# Tuning a nanobody against a charged helical surface

How does a binder reach nonpolar side chains that lie among charged ones? This site on an HTH iclR-type domain-containing protein from Mesorhizobium mixes the two on mostly acidic helices, and burying a charge without a partner is costly. Every structure and binding effect described here is computed rather than measured.

Target: MPGNGRTVGMLNSPKERAKRCILIEMMLGIQEAIAKLEFDGEVSLVLMAVRLGHYQGKPLDITSLAGATSLPRTTVLRHIRLLEANDRIAIKRGSRRTVVTLNGKAETKFTKPFYQRVERIVREASRDLSILDTKTID

Starting nanobody: QVQLQESGGGLVQAGGSLRLSCAASGSIFRTRKMGWYRQAPGKQREFVAISFYGLTEYAGSVKGRFTISRDNAKNTVYLQMNSLEPEDTAVYYCNVSRYGVNYWGQGTQVTVSA

This is the structural model for those sequences.
């Protein structure tokens, strides 16, 4: 909000602008990495949520996957069916609830390179922010 | 495809100066992070200097002696090396980082004689 006791036309300090550039380039780089995966972004997001539950030993049900991805439950169901058809996940139906786990084809040639690239992007952004914290920018 | 070409290395006596250049081919130079690393024989490659987002940072061993700069119109980053010491002898590499992908030049030899 300009005009909060500051000079008109100055929304952000040079340091704040540099911080936003670092964060935006990190997010754009992650988006580019996601765009190179085999499924579209929403399907990839649902698969990531399934992976999280699987790796933590607490597989998620459909409602929890919808919460984790911020997608409507009906959208998550559609994506789960696609992932099951491609043998990436398995649906385990119990008497109380249905949970989703990884399946034998969940690990692909894209999986390890993707996480390695995202890790590098995040670590580079973290280093840039740390350097920025030590600088005075007029 | 990013291509980086270092130049300006050579033999210099201790106390002397050299200026290294790194030209980036193509349009990839729009990245905001460029830097210099070096590798002495038998040692791991080590950080020297980086220029990013209007900022610079240096390894402690070169601070005050080396200056990184860039010319965006020429797609070129420079390393001005003053007060050179024999311990600065190494192959110097240019680095560009874009979205978590690192690009390296082939390196240029700097040799500082006593």
């Amino acid at each position: 909000m300009p005009g909060n006791g500051r000079t008109v036309g100055m929304l952000n300090s040079p340091k704040e602008r540099a911080k936003r550039c670092i964060l935006i380039e990190m997010m754009l780089g992650i988006q580019e990495a996601i765009a190179k995966l085999e499924f579209d972004g929403e399907v990839s997001l649902v698969l990531m949520a399934v992976r999280l539950g699987h790796y933590q030993g607490k597989p998620l049900d459909i409602t929890s996957l919808a919460g984790a991805t911020s997608l409507p439950r009906t959208t998550v169901l559609r994506h789960i069916r696609l992932l099951e058809a491609n043998d990436r996940i398995a649906i385990k139906r119990g008497s109380r609830r249905t949970v989703v786990t990884l399946n034998g084809k969940a690990e692909t040639k894209f999986t390890k390179p993707f996480y390695q690239r995202v890790e590098r992007i995040v670590r580079e952004a973290s280093r840039d922010l740390s350097i920025l914290d030590t600088k005075t920018i007029d | 495809q990013v291509q980086l070409q270092e130049s300006g290395g050579g033999l210099v006596q201790a106390g002397g100066s050299l200026r290294l250049s790194c030209a980036a081919s193509g349009s990839i130079f729009r990245t905001r992070k460029m830097g210099w690393y070096r590798q002495a024989p038998g040692k791991q490659r080590e950080f020297v200097a980086i220029s990013f987002y209007g900022l610079t940072e240096y390894a402690g061993s070169v601070k005050g002696r080396f200056t990184i700069s860039r010319d965006n119109a020429k797609n070129t980053v420079y390393l001005q090396m003053n007060s050179l010491e024999p311990e600065d002898t190494a192959v110097y590499y240019c680095n560009v980082s874009r979205y978590g992908v690192n690009y390296w030049g082939q390196g240029t030899q700097v040799t500082v004689s006593a």

Numbering runs sequentially along each chain, without an antibody scheme.

## 1. K33H+F52H+S97N

What happens with histidines in CDR1 and CDR2 and an asparagine in CDR3? The modelled interface deteriorates. Binder K33 originally pairs with target E124 and D128, F52 rests against target D128 and I131, and S97 hydrogen-bonds to E124. The variant cannot be placed reliably, so the cause stays unclear.

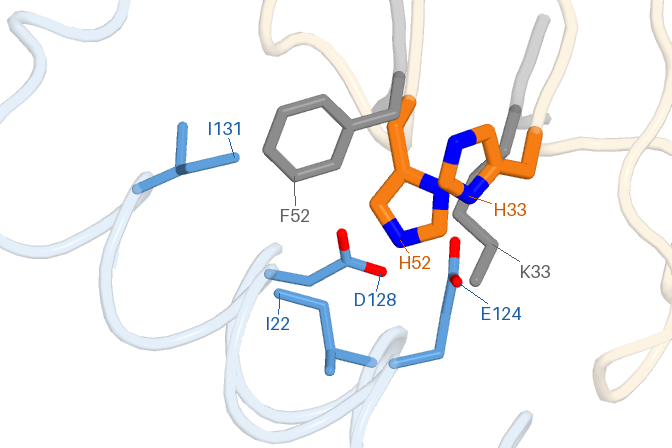
K33H+F52H, with old side chains gray, new ones orange, and target I22, E124, D128 and I131 blue. These views use one predicted model apiece and draw its polar contacts as dashes; the text counts only contacts that most of the models share.

## 2. L55T+S97V+Y99G

Can CDR2 and CDR3 each shed bulk while a serine becomes valine? The modelled interface deteriorates, and the starting design stays. The edits remove a leucine touching target L132 and I137 and a ring covering L28, G29 and E32. No dependable pose emerges.

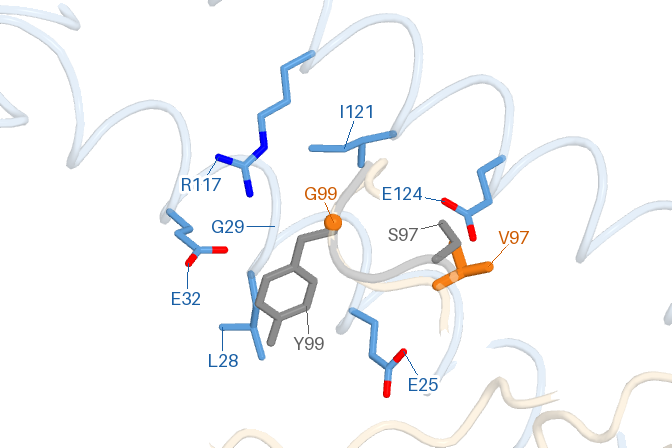
S97V+Y99G near target L28, G29, E32 and E124.

## 3. G100Y+V101E+N102H

What about rewriting three consecutive CDR3 residues? The modelled interface improves greatly, making this the best design so far.

Glycine offered only a backbone hydrogen bond to target R120. Binder Y100 lies against target E25, M26, I121, E124, A125 and D128, hydrogen-bonding to D128 and, through its backbone, to R117. Where their predecessors made glancing contact, binder E101 forms a salt bridge with target R117 and H102 hydrogen-bonds to target E124, which loses its bond to binder S97. Covering nonpolar surface while satisfying nearby charges probably helps, though the edits share the credit.

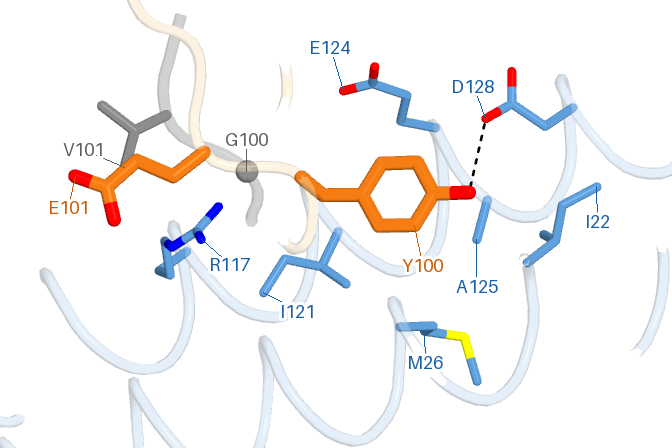
G100Y+V101E with target M26, R117, I121 and D128.

## 4. F52E

Can an acid replace CDR2's phenylalanine? The modelled interface deteriorates sharply, leaving no trustworthy pose. The ring lay against target I22, D128 and I131, so glutamate probably sacrifices nonpolar contact while bringing like charges together.

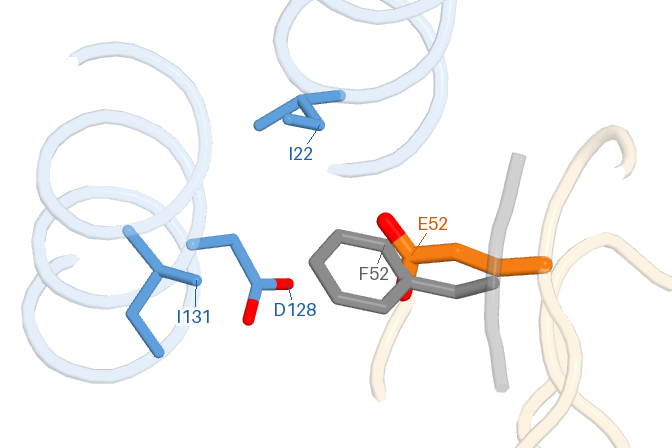
F52E beside target I22, D128 and I131.

## 5. Y100D

How does aspartate compare with the new CDR3 tyrosine? The modelled interface deteriorates greatly. The pose shifts, and binder D100 forms salt bridges with target R117 and R120. These apparently cannot repay the loss of the ring's broad packing and its hydrogen bond to target D128.

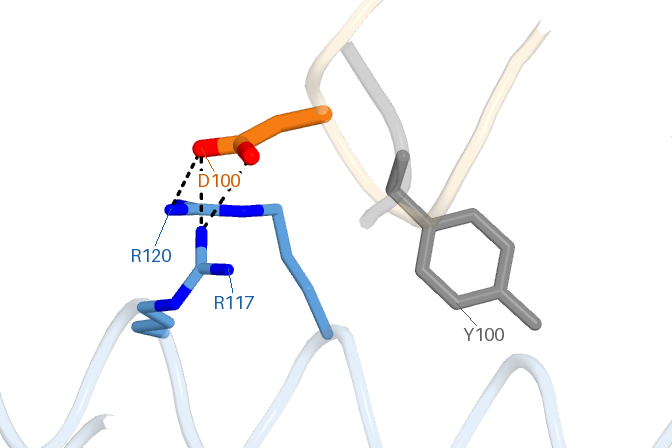
Y100D near target R117 and R120, with the old binder laid onto the new pose.

## 6. L55F+Y100R+H102I

Suppose CDR3 takes arginine and isoleucine, and CDR2 another ring? The modelled interface deteriorates severely. Arginine might seem suited to acidic surroundings, but the edits remove side chains that hydrogen-bond to target D128 and E124. The new contacts are too uncertain to interpret.

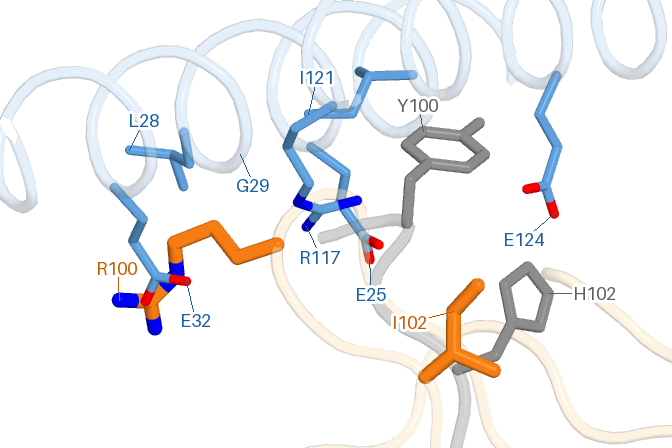
Y100R+H102I laid onto the earlier design's pose, near target E25, I121 and E124.

## 7. R32N+F52Y+Y100V

What follows from one edit in each CDR? The modelled interface deteriorates steeply, with no reliable placement. Binder R32 only grazed target E25, whereas F52 and Y100 were well packed, making the ring edits likelier causes.

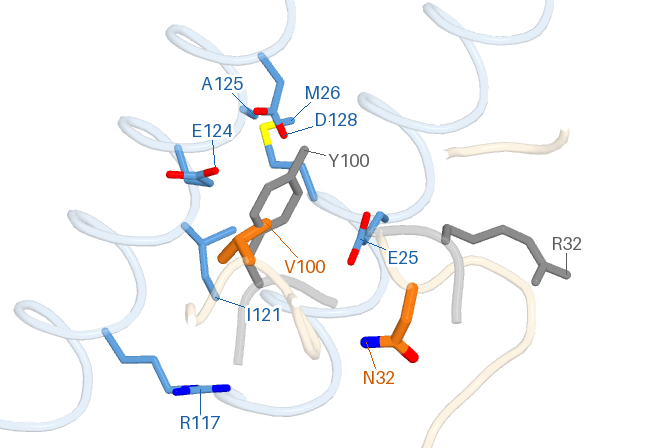
R32N+Y100V with target E25, M26, I121 and D128.

## 8. L55T

What does this CDR2 edit from trial 2 do alone? The modelled interface improves, and T55 is carried forward. Leucine touched target L132, K135 and I137; threonine keeps only K135. Elsewhere, binder Y53 gains packing against target E25 while binder Y99 loses its backbone bond there. A smaller residue may let the loop settle, but the contacts offer no clear explanation.

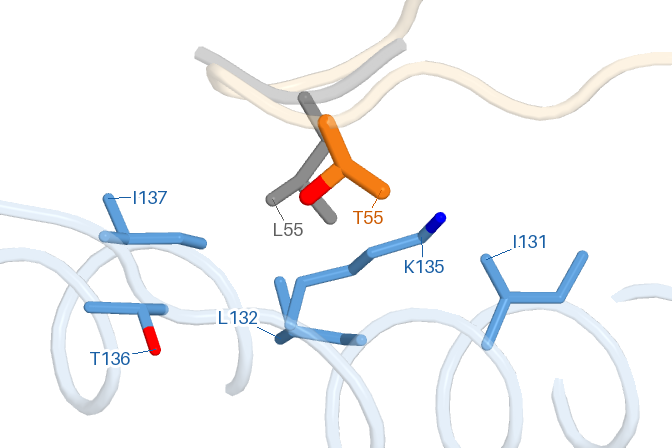
L55T beside target L132, K135 and I137.

## 9. K33N+Y100F+E101L

What if CDR1 and CDR3 give up two charges and a hydroxyl? The modelled interface deteriorates heavily. Binder F100 keeps most of the ring's packing but loses the hydrogen bond to target D128. N33 forfeits salt bridges to target E124 and D128, and L101 touches target R117 without pairing with it. Packing alone seems insufficient.

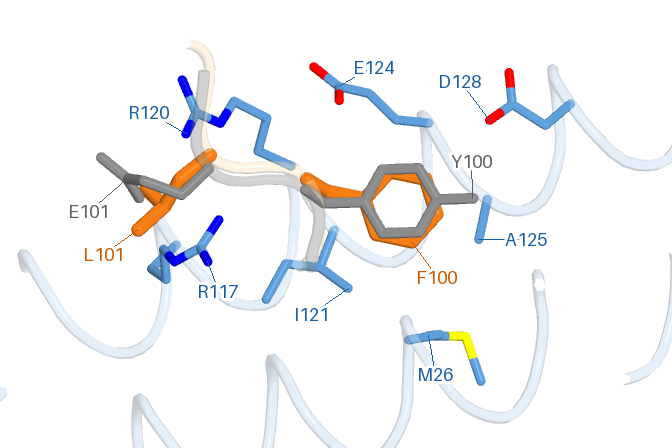
Y100F+E101L with target R117, I121 and D128.

## 10. Y53F

Does the hydroxyl on CDR2's tyrosine matter? Without it, the modelled interface deteriorates. Phenylalanine still touches target C21 and I22 but loses A18 and E25, including the hydrogen bond to E25. That bond probably helps anchor the ring.

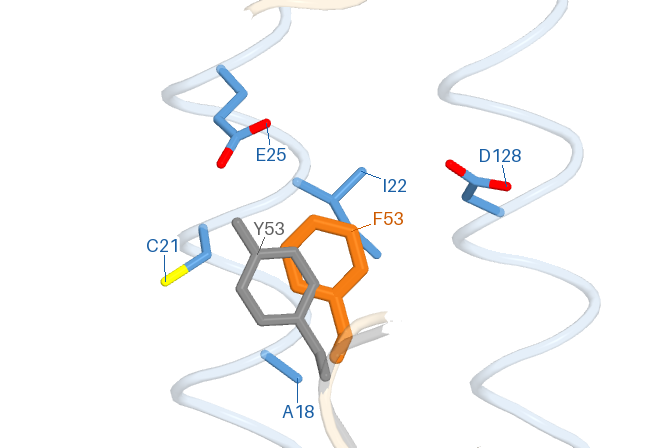
Y53F against target A18, C21, I22 and E25.

## 11. K33T+E57D+S97R

Can a positive charge move from CDR1 to CDR3 while a CDR2 acid shortens? It can: the modelled interface improves, and all three edits are kept.

Binder R97 takes over the salt bridges to target E124 and D128 from K33, while T33 merely brushes target E25. D57 trades a salt bridge with target K135 for contact with I131, and binder F52 and T55 both reach target L132. Arginine may serve the acid pair better from here, though its effect is not isolated.

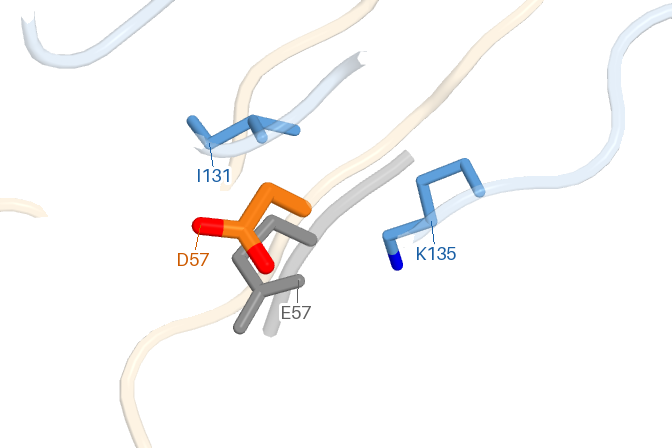
E57D beside target I131 and K135.

## 12. D57E+Y99W+Y100G

Could one large CDR3 ring replace two, with CDR2's glutamate restored? The modelled interface deteriorates greatly. Binder W99 adds contact with target G29 and E32, and E57 regains target K135, but G100 offers just a backbone bond to target R120. Binder R98 also loses its salt bridge to target E32. The missing ring plausibly outweighs the gains.

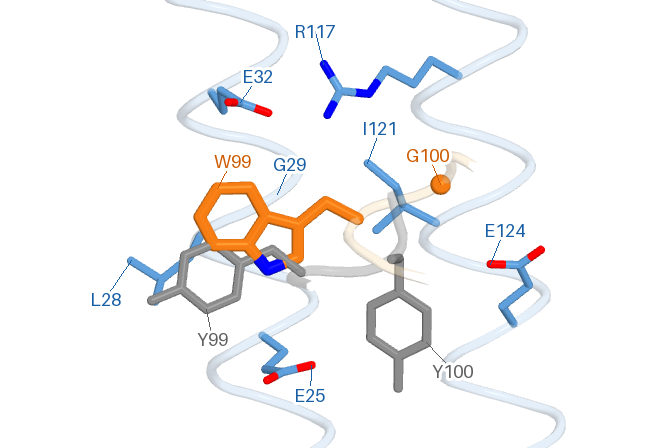
Y99W+Y100G with target E25, L28, E32 and I121.

## 13. F52Y+D57H+Y100F

What if a hydroxyl moves from CDR3 to CDR2, alongside a new histidine? The modelled interface deteriorates sharply. Binder Y52 bonds to the backbone of target D128 but leaves I131 and L132, while H57 keeps touching I131. Binder F100 packs as tyrosine did, without the D128 hydrogen bond. Either loss could matter.

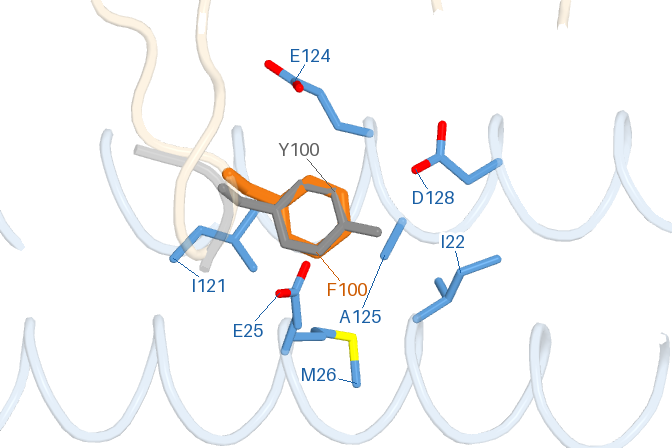
Y100F among target M26, I121, A125 and D128.

## 14. T55L+Y99L+Y100F

How do three less polar residues fare across CDR2 and CDR3? The modelled interface deteriorates. Binder L55 touches target I131 as well as L132, and L99 preserves packing against target E25 and L28. Despite new backbone bonds, F100 again lacks the link to target D128, a plausible contributor.

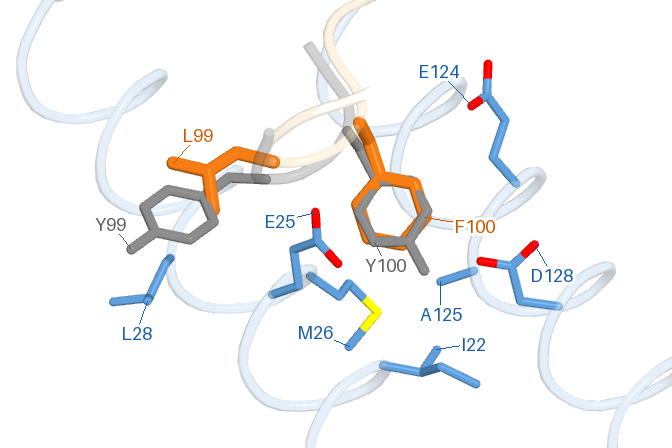
Y99L+Y100F with target E25, L28 and D128.

## 15. F52Y+Y99H+E101D

What happens when rings replace rings in CDR2 and CDR3, and an acid replaces an acid? The modelled interface deteriorates severely. Binder Y52 loses target I22, I131 and L132, while H99 hydrogen-bonds to target E25. D101 pairs with target R120 as well as R117, but approaches E32. Lost packing and repulsion may outweigh the added bonds.

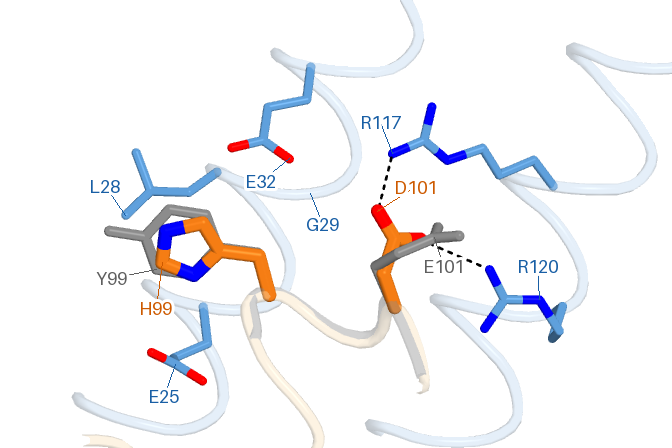
Y99H+E101D near target E25, E32, R117 and R120.

## 16. D57E+R97S+Y100G

Suppose three positions in CDR2 and CDR3 revert to their starting residues? The modelled interface deteriorates greatly. Binder E57 recovers its salt bridge to target K135, but S97 offers only a hydrogen bond to target E124, and G100 has no ring to pack. Target D128 loses both these CDR3 partners, which is probably costly.

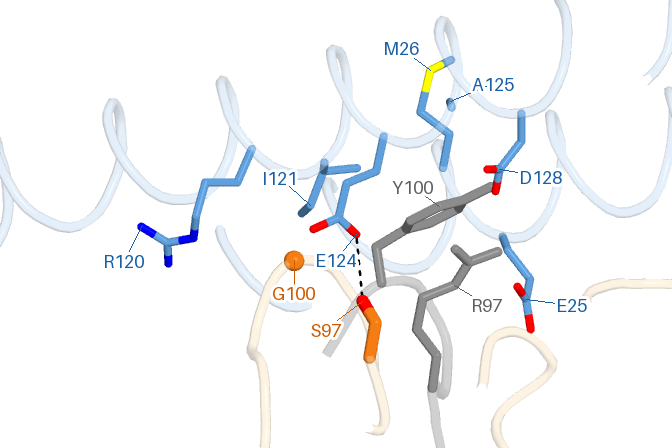
R97S+Y100G with target R120, E124 and D128.

## 17. Y100N+E101Y+H102K

Can the tyrosine move one step along CDR3, flanked by asparagine and lysine? The modelled interface deteriorates steeply. The side chains that bonded to target D128, R117 and E124 all change together, and without a credible pose their replacements' contacts are unknown.

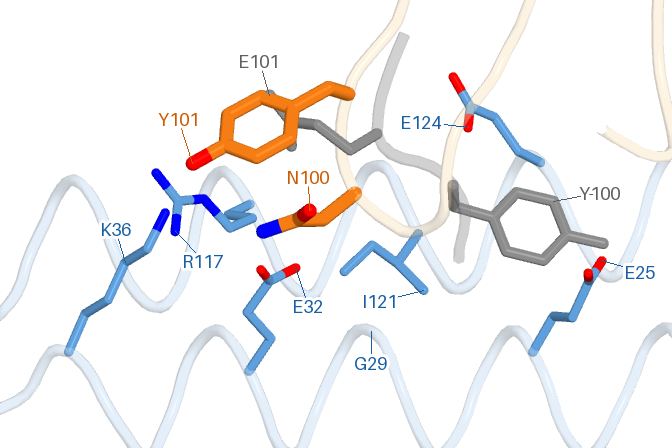
Y100N+E101Y near target E25, E32, R117 and I121.

## 18. R97K+Y99I+H102R

What do an extra positive charge, a lysine for an arginine and an isoleucine do in CDR3? The modelled interface deteriorates by a wide margin. The old residues engaged target E124, D128, E25 and L28; the new ones cannot be located with confidence. Matching the site's overall charge appears insufficient.

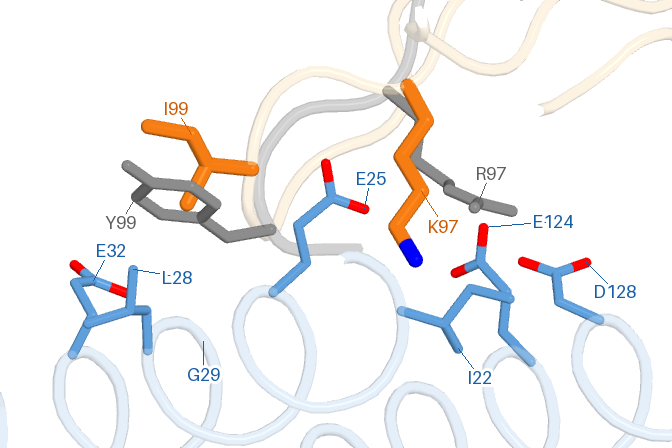
R97K+Y99I with target E25, L28, E124 and D128.

## What this target wants

The best design overall comes from trial 11 and carries K33T+L55T+E57D+S97R+G100Y+V101E+N102H. Its modelled interface is confidently predicted and greatly improved over the start.

Final nanobody: QVQLQESGGGLVQAGGSLRLSCAASGSIFRTRTMGWYRQAPGKQREFVAISFYGTTDYAGSVKGRFTISRDNAKNTVYLQMNSLEPEDTAVYYCNVRRYYEHYWGQGTQVTVSA

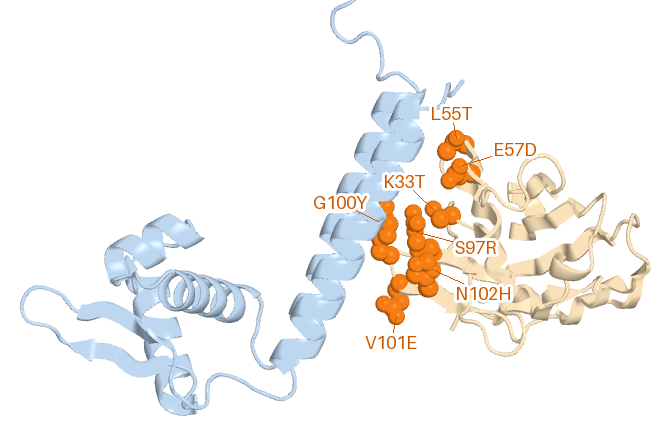
The final complex, with the target pale blue, the binder pale orange and side chains that differ from the start as orange spheres.

The predictions favor rings that cover nonpolar surface and also satisfy a neighboring acid. Binder Y100 spans target M26, I121 and A125 while bonding to D128, and binder Y53 covers target C21 and I22 while bonding to E25. At binder position 52 they favor plain phenylalanine, against target I22, I131 and L132, with a small threonine nearby at binder position 55.

Around these rings, the favored design places polar partners: binder R97 for target E124 and D128, R98 for target E32, E101 for target R117, and H102 for target E124. Binder Y99 covers target E25 and L28. Their individual contributions remain unseparated.

The predictions argue against an acid at binder position 52 or 100, and against removing the hydroxyl of Y53. Every variant replacing Y100 also fares worse, though usually with other edits alongside, and added salt bridges never make up for losing that ring.